Q: A tyrosine on a helix of the target, the ribonuclease P protein component from Clostridia, meets both CDR2 and CDR3 of a nanobody. What surrounds it?

The target is: MKNTVPLKKNSEFLRLYKKGKFFAGKNIVLYVMKNDLGINRLGITVGKKFGKSVKRNRMKRLIRENYRLYEEFVKKGYDLVFVARNTEQMPDFKDVKKEMKFLMKKLDIFEQEKYEQEKQSCLEDG

The starting nanobody is: QVQLQESGGGLVQAGGSLRVSCAASGRITSSSIMAWFRQAPGKEREFLAAMTWSGRTHYGDSVRGRFTISRDYAKNSVDLQLDGLRPEDTAVYYCAADPAFYILFSPSDYAYWGQGTQVTVSS

Predicted structure:
């Protein structure tokens, strides 16, 4: 990741839960809050109720890998925490991909026009 | 050991108001999220409102603007003020709690549950 570092401290997560703007999707809740760092900080919370460690680590990887794909199009200067919801079925990579973009758009931190322009440029060159 | 006990249910006329209360005992701390759900006969439990450890609130769409959640940290209790009641609000009202710091929406997310209190709204 070029412009994102991990959220590490518990106090940083708690600040987002207390004051951050949020929106709930089917599988994921996203919290966001401006920082003054010029870079993004990413946290991922998957609680013990989600499942055993293999299942939790898989969900963390799904979120982290999809964030890496979108990072260029995420507005800078934000703290983000993705919280996995308990659902009956584990979402797959495409489910997480669609939901993460939806959540970031809903919370006004996704640069949709830049994303569409670069998507169009790739198709024209190919 | 955590126990939740609801009270304040009863019969009320349409358009009326009622206050339901949930007393927590055991080791529920001020760090717990507390929430209200309801269940009408033959329906699934519906999320109504929650309050986090920091006093942050969230309401279900069907009750926004009519119901108000409040919490007394000294008494370790949570209340739900029910205003503008309609016959379709008739249900068993349940209190729930969990040690999470973030908002929880589904019944399966909550670790602790009360026995429920009946609210009946007549025409």
């Amino acid at each position: 990741m070029k412009n994102t570092v991990p959220l590490k401290k518990n106090s940083e997560f708690l600040r987002l839960y207390k004051k951050g703007k949020f929106f709930a999707g089917k599988n994921i809740v996203l919290y966001v809050m401006k920082n003054d760092l010029g870079i993004n900080r990413l946290g991922i919370t998957v609680g013990k109720k989600f499942g055993k460690s293999v299942k939790r680590n898989r969900m963390k990887r799904l979120i982290r890998e999809n964030y890496r794909l979108y990072e260029e199009f995420v507005k800078k200067g934000y703290d983000l925490v993705f919280v996995a919801r308990n659902t009956e079925q584990m979402p797959d990579f495409k489910d997480v991909k669609k939901e993460m973009k939806f959540l970031m758009k809903k919370l006004d931190i996704f640069e949709q026009e830049k994303y569409e322009q670069e998507k169009q440029s790739c198709l024209e060159d190919g | 050991q955590v126990q939740l006990q609801e009270s304040g249910g009863g019969l009320v006329q349409a358009g009326g108001s009622l206050r339901v209360s949930c007393a927590a005992s055991g080791r529920i701390t001020s760090s717990s999220i507390m929430a209200w759900f309801r269940q009408a006969p033959g329906k699934e439990r519906e999320f109504l409102a929650a309050m986090t450890w920091s006093g942050r609130t969230h309401y279900g769409d069907s009750v926004r603007g009519r119901f108000t959640i409040s919490r007394d940290y000294a008494k370790n209790s949570v209340d739900l003020q029910l205003d503008g009641l309609r016959p379709e609000d008739t249900a068993v009202y349940y209190c729930a709690a969990d040690p999470a710091f973030y908002i929880l929406f589904s019944p399966s997310d909550y670790a602790y549950w009360g026995q429920g209190t009946q609210v009946t709204v007549s025409s």

A: All structures and binding effects here are computed, with nothing measured. Numbering each chain sequentially, that tyrosine is Y17. Nearby are the target's helical L14 and K18 and a largely hydrophobic strand surface including F22, Y31 and V83. Target K49, R85 and N86 form a more polar region.

Q: Taking that nanobody as the baseline, what about S54E+Y102W+Y110R? S54 rests against target K18, Y102 against target Y17, Y31, T45 and V83, and Y110 grazes target K49.

A: Predicted binding is greatly reduced, and the mutant has no reliable placement. Tryptophan may be too bulky for the space around Y102, though any of the swaps could contribute.

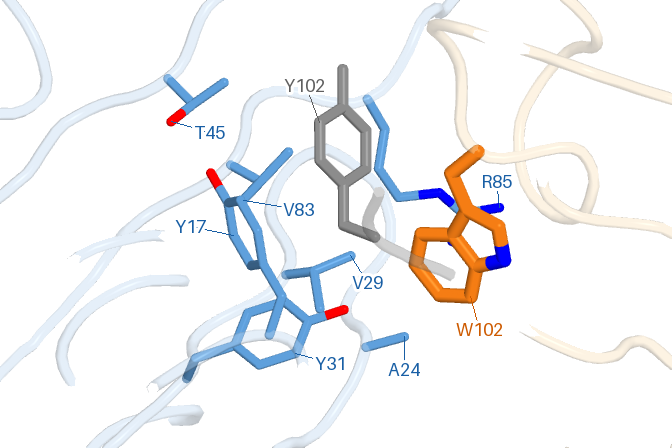
Y102W is overlaid on the earlier pose near target Y17, Y31, T45 and V83, with the old side chain gray, the new one orange and target residues blue. Throughout, dashed lines are the polar contacts of just the one model drawn; some don't hold up in repeat predictions, and the text doesn't count them.

Q: And F101K? The phenylalanine lies against target L14 and Y17.

A: It is predicted to be beneficial and becomes the baseline. Lysine keeps both partners, plausibly through its long hydrocarbon stem, while binder H58 loses contact with target F22. The contacts don't explain the gain.

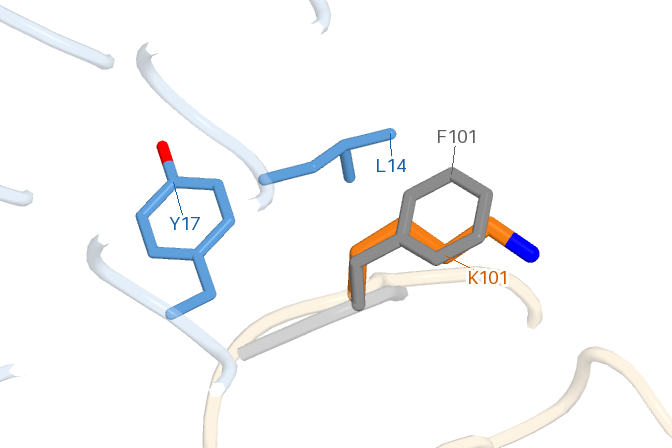
F101K is shown beside target L14 and Y17.

Q: What does K101V do at that same spot on target L14 and Y17?

A: The modelled interaction gets weaker, so lysine stays. Valine touches the same residues, but its short, branched shape may fit them less well.

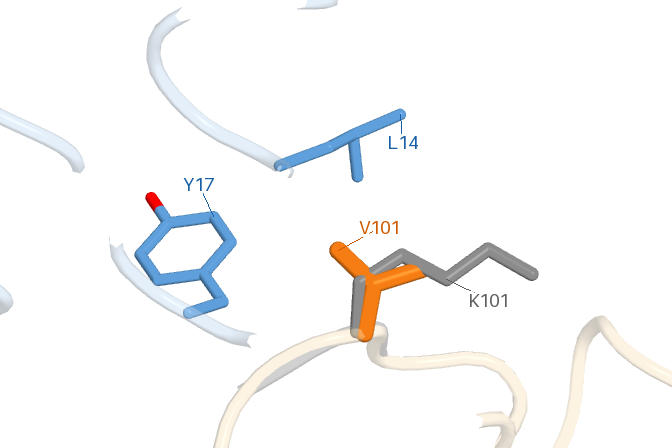
K101V appears with target L14 and Y17.

Q: How about W53D+R56S+S106Y? W53 leans on target K18, and S106 brushes target R85. R56 hydrogen-bonds to the target backbone at Y17 and G20 and lies against its F22.

A: This mutant ranks far worse, with no dependable bound arrangement. Serine is probably too short to replace arginine's backbone bonds, but the other swaps cloud that inference.

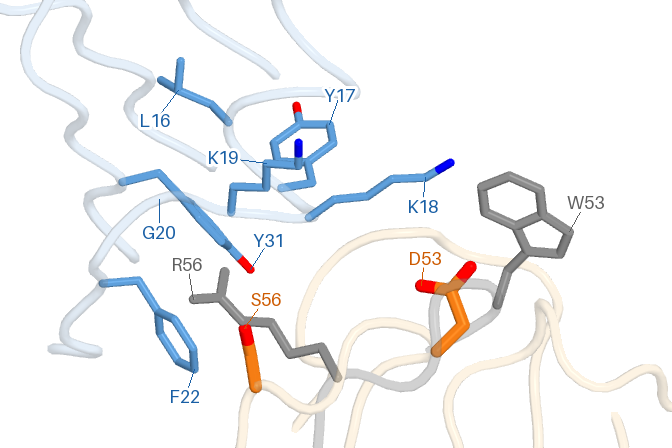
R56S and W53D are drawn near target Y17, K18, G20 and F22.

Q: S54N+K101R+Y102N changes the contact with target K18, the one with target L14 and Y17, and the ring among target Y17, Y31, T45 and V83. What happens?

A: It is predicted to be strongly deleterious, and its position on the target is uncertain. Small, polar asparagine likely covers that hydrophobic surface poorly compared with Y102, although its effect isn't isolated.

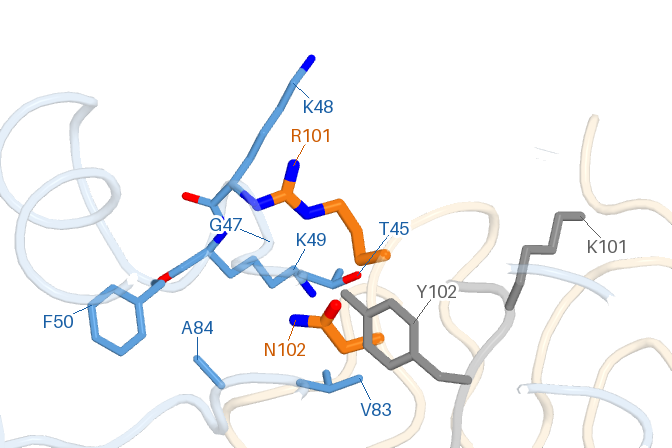
Y102N and K101R are laid onto the earlier pose, with target T45, K49 and V83.

Q: And S54N+R56Y+S106F? The serines sit by target K18 and R85, and the arginine holds the target backbone beside F22.

A: Predicted binding is sharply reduced. No trustworthy pose emerges. Tyrosine lacks arginine's charge and multiple hydrogen-bond donors, which is one possible cause.

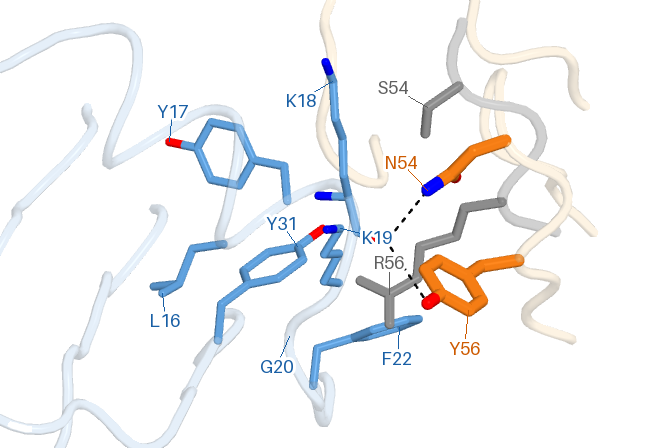
R56Y and S54N appear near target Y17, K18, G20 and F22.

Q: What of R56D+I103L+A111Q? Besides R56's backbone bonds, this involves I103, which touches target F22 and hydrogen-bonds through its own backbone to target Y31, and A111, which skims target K49.

A: The modelled interaction gets much weaker. D56 loses arginine's contacts and only grazes target K18, whereas L103 and Q111 keep their predecessors' contacts. That points toward R56D, since aspartate cannot donate hydrogen bonds to backbone carbonyls.

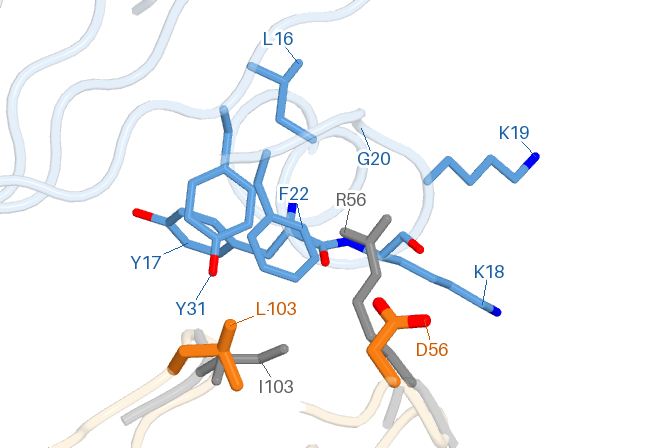
R56D and I103L are shown with target Y17, G20, F22 and Y31.

Q: How does S106Y fare alone? The serine hardly reaches target R85.

A: It ranks worse. Tyrosine does settle against R85, and binder R56 gains contact with target K18, so the contacts leave the loss unexplained.

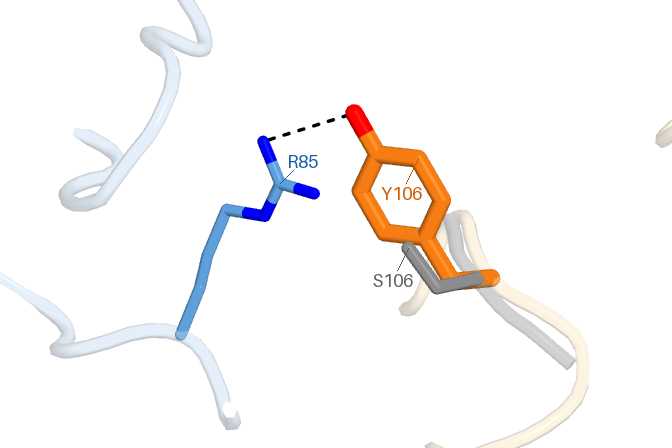
S106Y is drawn beside target R85.

Q: What about K101Y+Y102K+A111M? K101 meets target L14 and Y17, Y102 spans target Y17 and the strands, and A111 lightly touches target K49.

A: It is predicted to impair binding severely, leaving no credible pose. Burying a charge in place of Y102 could be costly, though the swaps can't be separated.

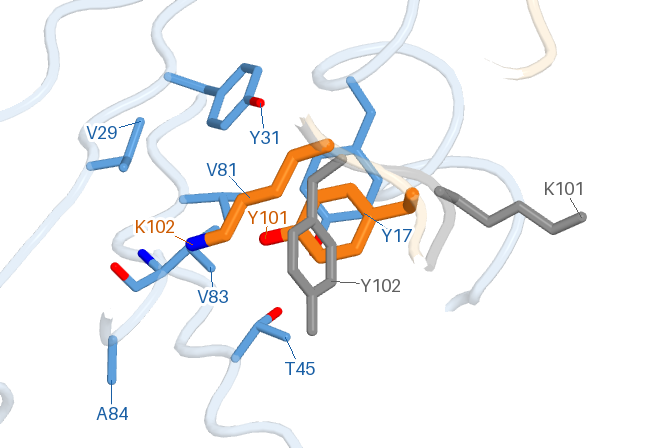
Y102K and K101Y are superimposed on the earlier pose near target Y17, Y31, T45 and V83.

Q: And R56N+I103K+Y110R? R56 and I103 both contact target F22 and make hydrogen bonds nearby, while Y110 brushes target K49.

A: The mutant ranks far worse and cannot be placed reliably. Changing both residues on F22 may undo packing and hydrogen bonding together.

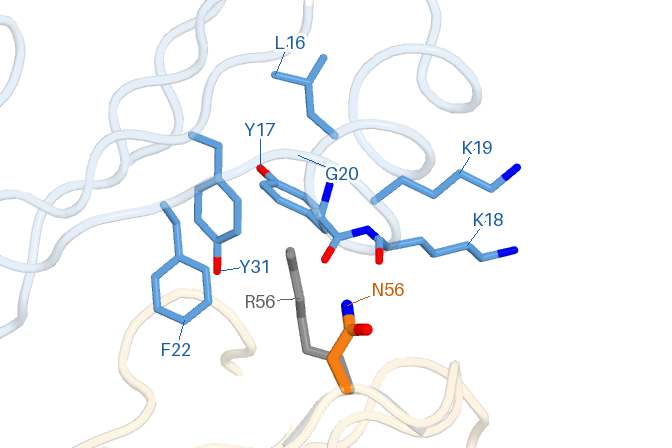
R56N is overlaid on the earlier pose beside target Y17, G20 and F22.

Q: The baseline still carries only F101K. What does I33A+S108V+A111S do? I33 has no persistent target contact, S108 grazes target K49 and N86, and A111 grazes that same lysine.

A: Predicted binding is improved, and all three swaps join the baseline. V108 rests on target N86 and S111 hydrogen-bonds to target K49, while A33 stays off the target. Binder R56 and I103 also gain packing on target K18 and V29, respectively. A snugger CDR3 may be the reason, but no single swap can take the credit.

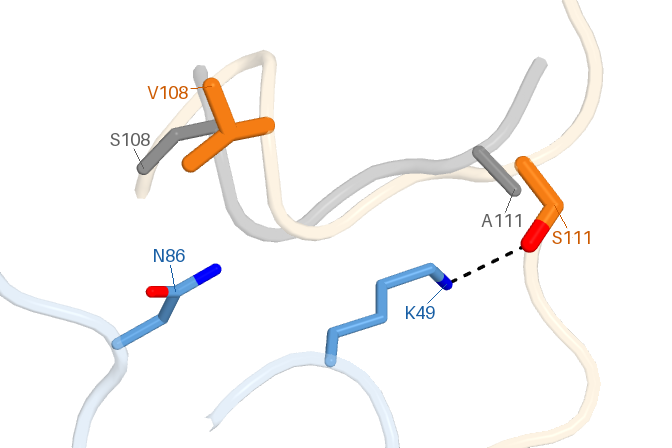
S108V and A111S appear with target K49 and N86.

Q: How about H58Y+P99N+L104Q? None of these residues touches the target consistently.

A: It ranks better and becomes the baseline. The replacements make no lasting target contact either, and binder E44 now lies near target E88, a pairing of like charges. The contacts offer no explanation; an effect on loop shape is only a guess.

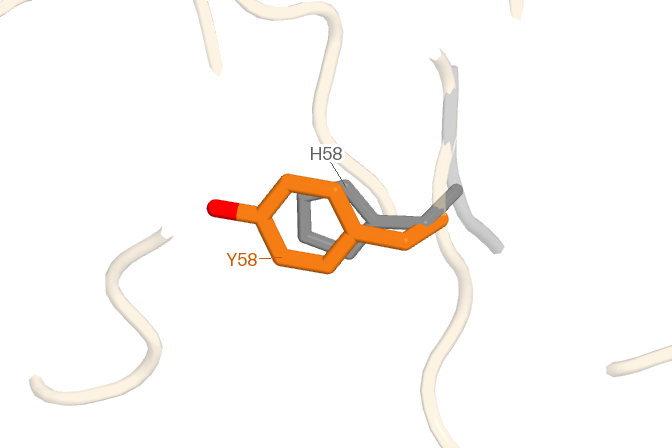
H58Y is shown with no target residue close enough to draw.

Q: What if K101F now restores the original ring where lysine meets target L14 and Y17?

A: That is predicted to be about neutral, so the baseline keeps lysine. Phenylalanine touches the same residues, and lysine's earlier advantage may depend on the surrounding sequence.

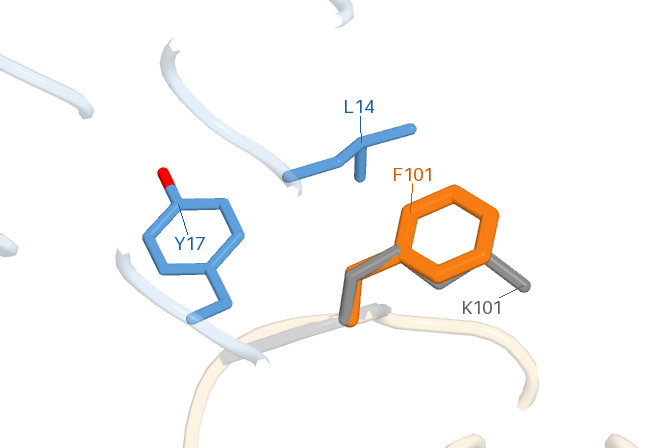
K101F is drawn next to target L14 and Y17.

Q: And R56N+I103F+F105V? R56 holds the target backbone and touches its K18 and F22, I103 meets target F22, V29 and Y31, and F105 covers target A24 and R85.

A: The modelled interaction gets far weaker, with no convincing pose. Lost reach at 56, crowding at 103 and reduced coverage at 105 are all plausible causes.

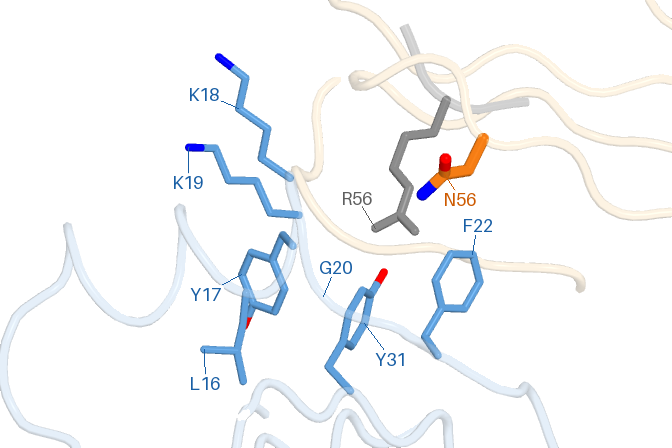
R56N appears near target Y17, K18, G20 and F22.

Q: What does Y102D do by itself, replacing the ring against target Y17, Y31, T45 and V83?

A: It is predicted to be highly deleterious, and the nanobody has no settled placement. Here the loss belongs to one swap. Aspartate probably removes the ring's packing and puts a charge on a surface ill suited to it.

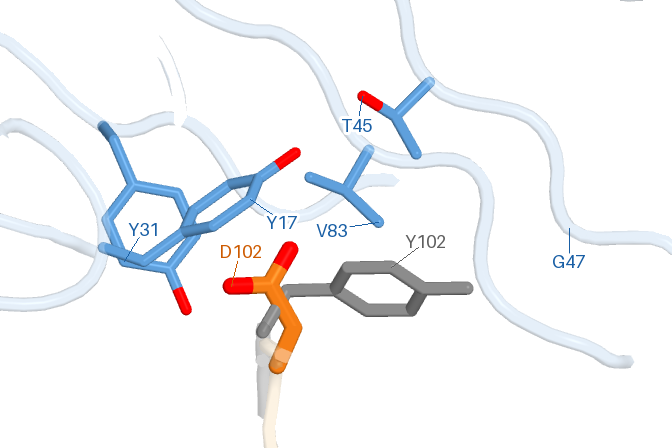
Y102D is laid onto the earlier pose among target Y17, Y31, T45 and V83.

Q: And V108P+D109S+S111R? V108 rests on target N86. D109 hydrogen-bonds to that residue and, through its backbone, to target K49, which S111 also bonds.

A: Predicted binding is reduced, and the baseline stands. S109 keeps aspartate's bonds, but P108 only skims target K49 and N86, and R111 loses the bond to K49, whose charge may repel it. Those losses seem to outweigh a new bond from binder R56 to the target's K18 backbone and the separation of binder E44 from target E88.

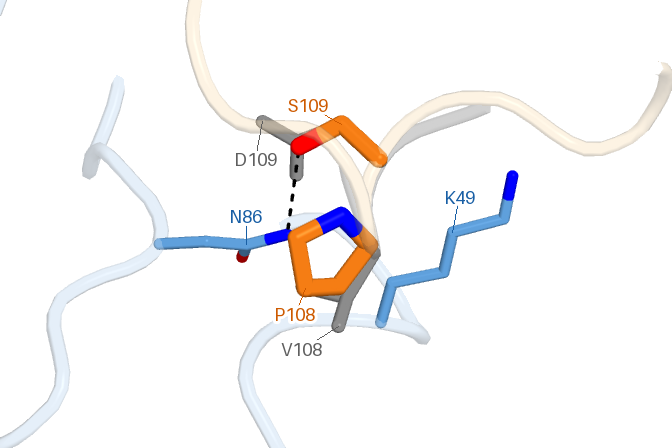
D109S and V108P are shown with target K49 and N86.

Q: Which design is best overall?

A: The one carrying I33A+H58Y+P99N+F101K+L104Q+S108V+A111S. It ranks far better than the start, and its interface is predicted with confidence.

Its sequence is: QVQLQESGGGLVQAGGSLRVSCAASGRITSSSAMAWFRQAPGKEREFLAAMTWSGRTYYGDSVRGRFTISRDYAKNSVDLQLDGLRPEDTAVYYCAADNAKYIQFSPVDYSYWGQGTQVTVSS

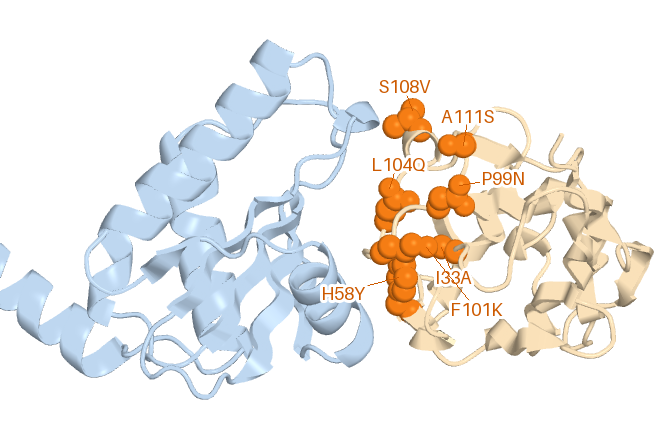
The whole final complex has the target in pale blue and the binder in pale orange, with side chains that differ from the start as orange spheres.

Q: So what does this target want from a binder?

A: The predictions favor tyrosine at binder 102, between target Y17 and the strands, and arginine at 56, reaching the target backbone at Y17 and G20. Every mutant changing either ranks far worse, though only Y102 is swapped alone. The best design also retains hydrophobic I103 and F105 on the strands, W53 and S54 on the helix, and D98's salt bridge to target K49, none of them tested separately.

At binder 101, lysine or phenylalanine appears to suit target L14 and Y17, with valine less favored. In the polar region, the predictions lean toward valine at 108 on target N86 and a small hydrogen-bonding side chain at 111 for target K49, on evidence from combined swaps. They argue against small or charged replacements for Y102, giving up R56, and placing a bulky ring at 106 merely to add contact.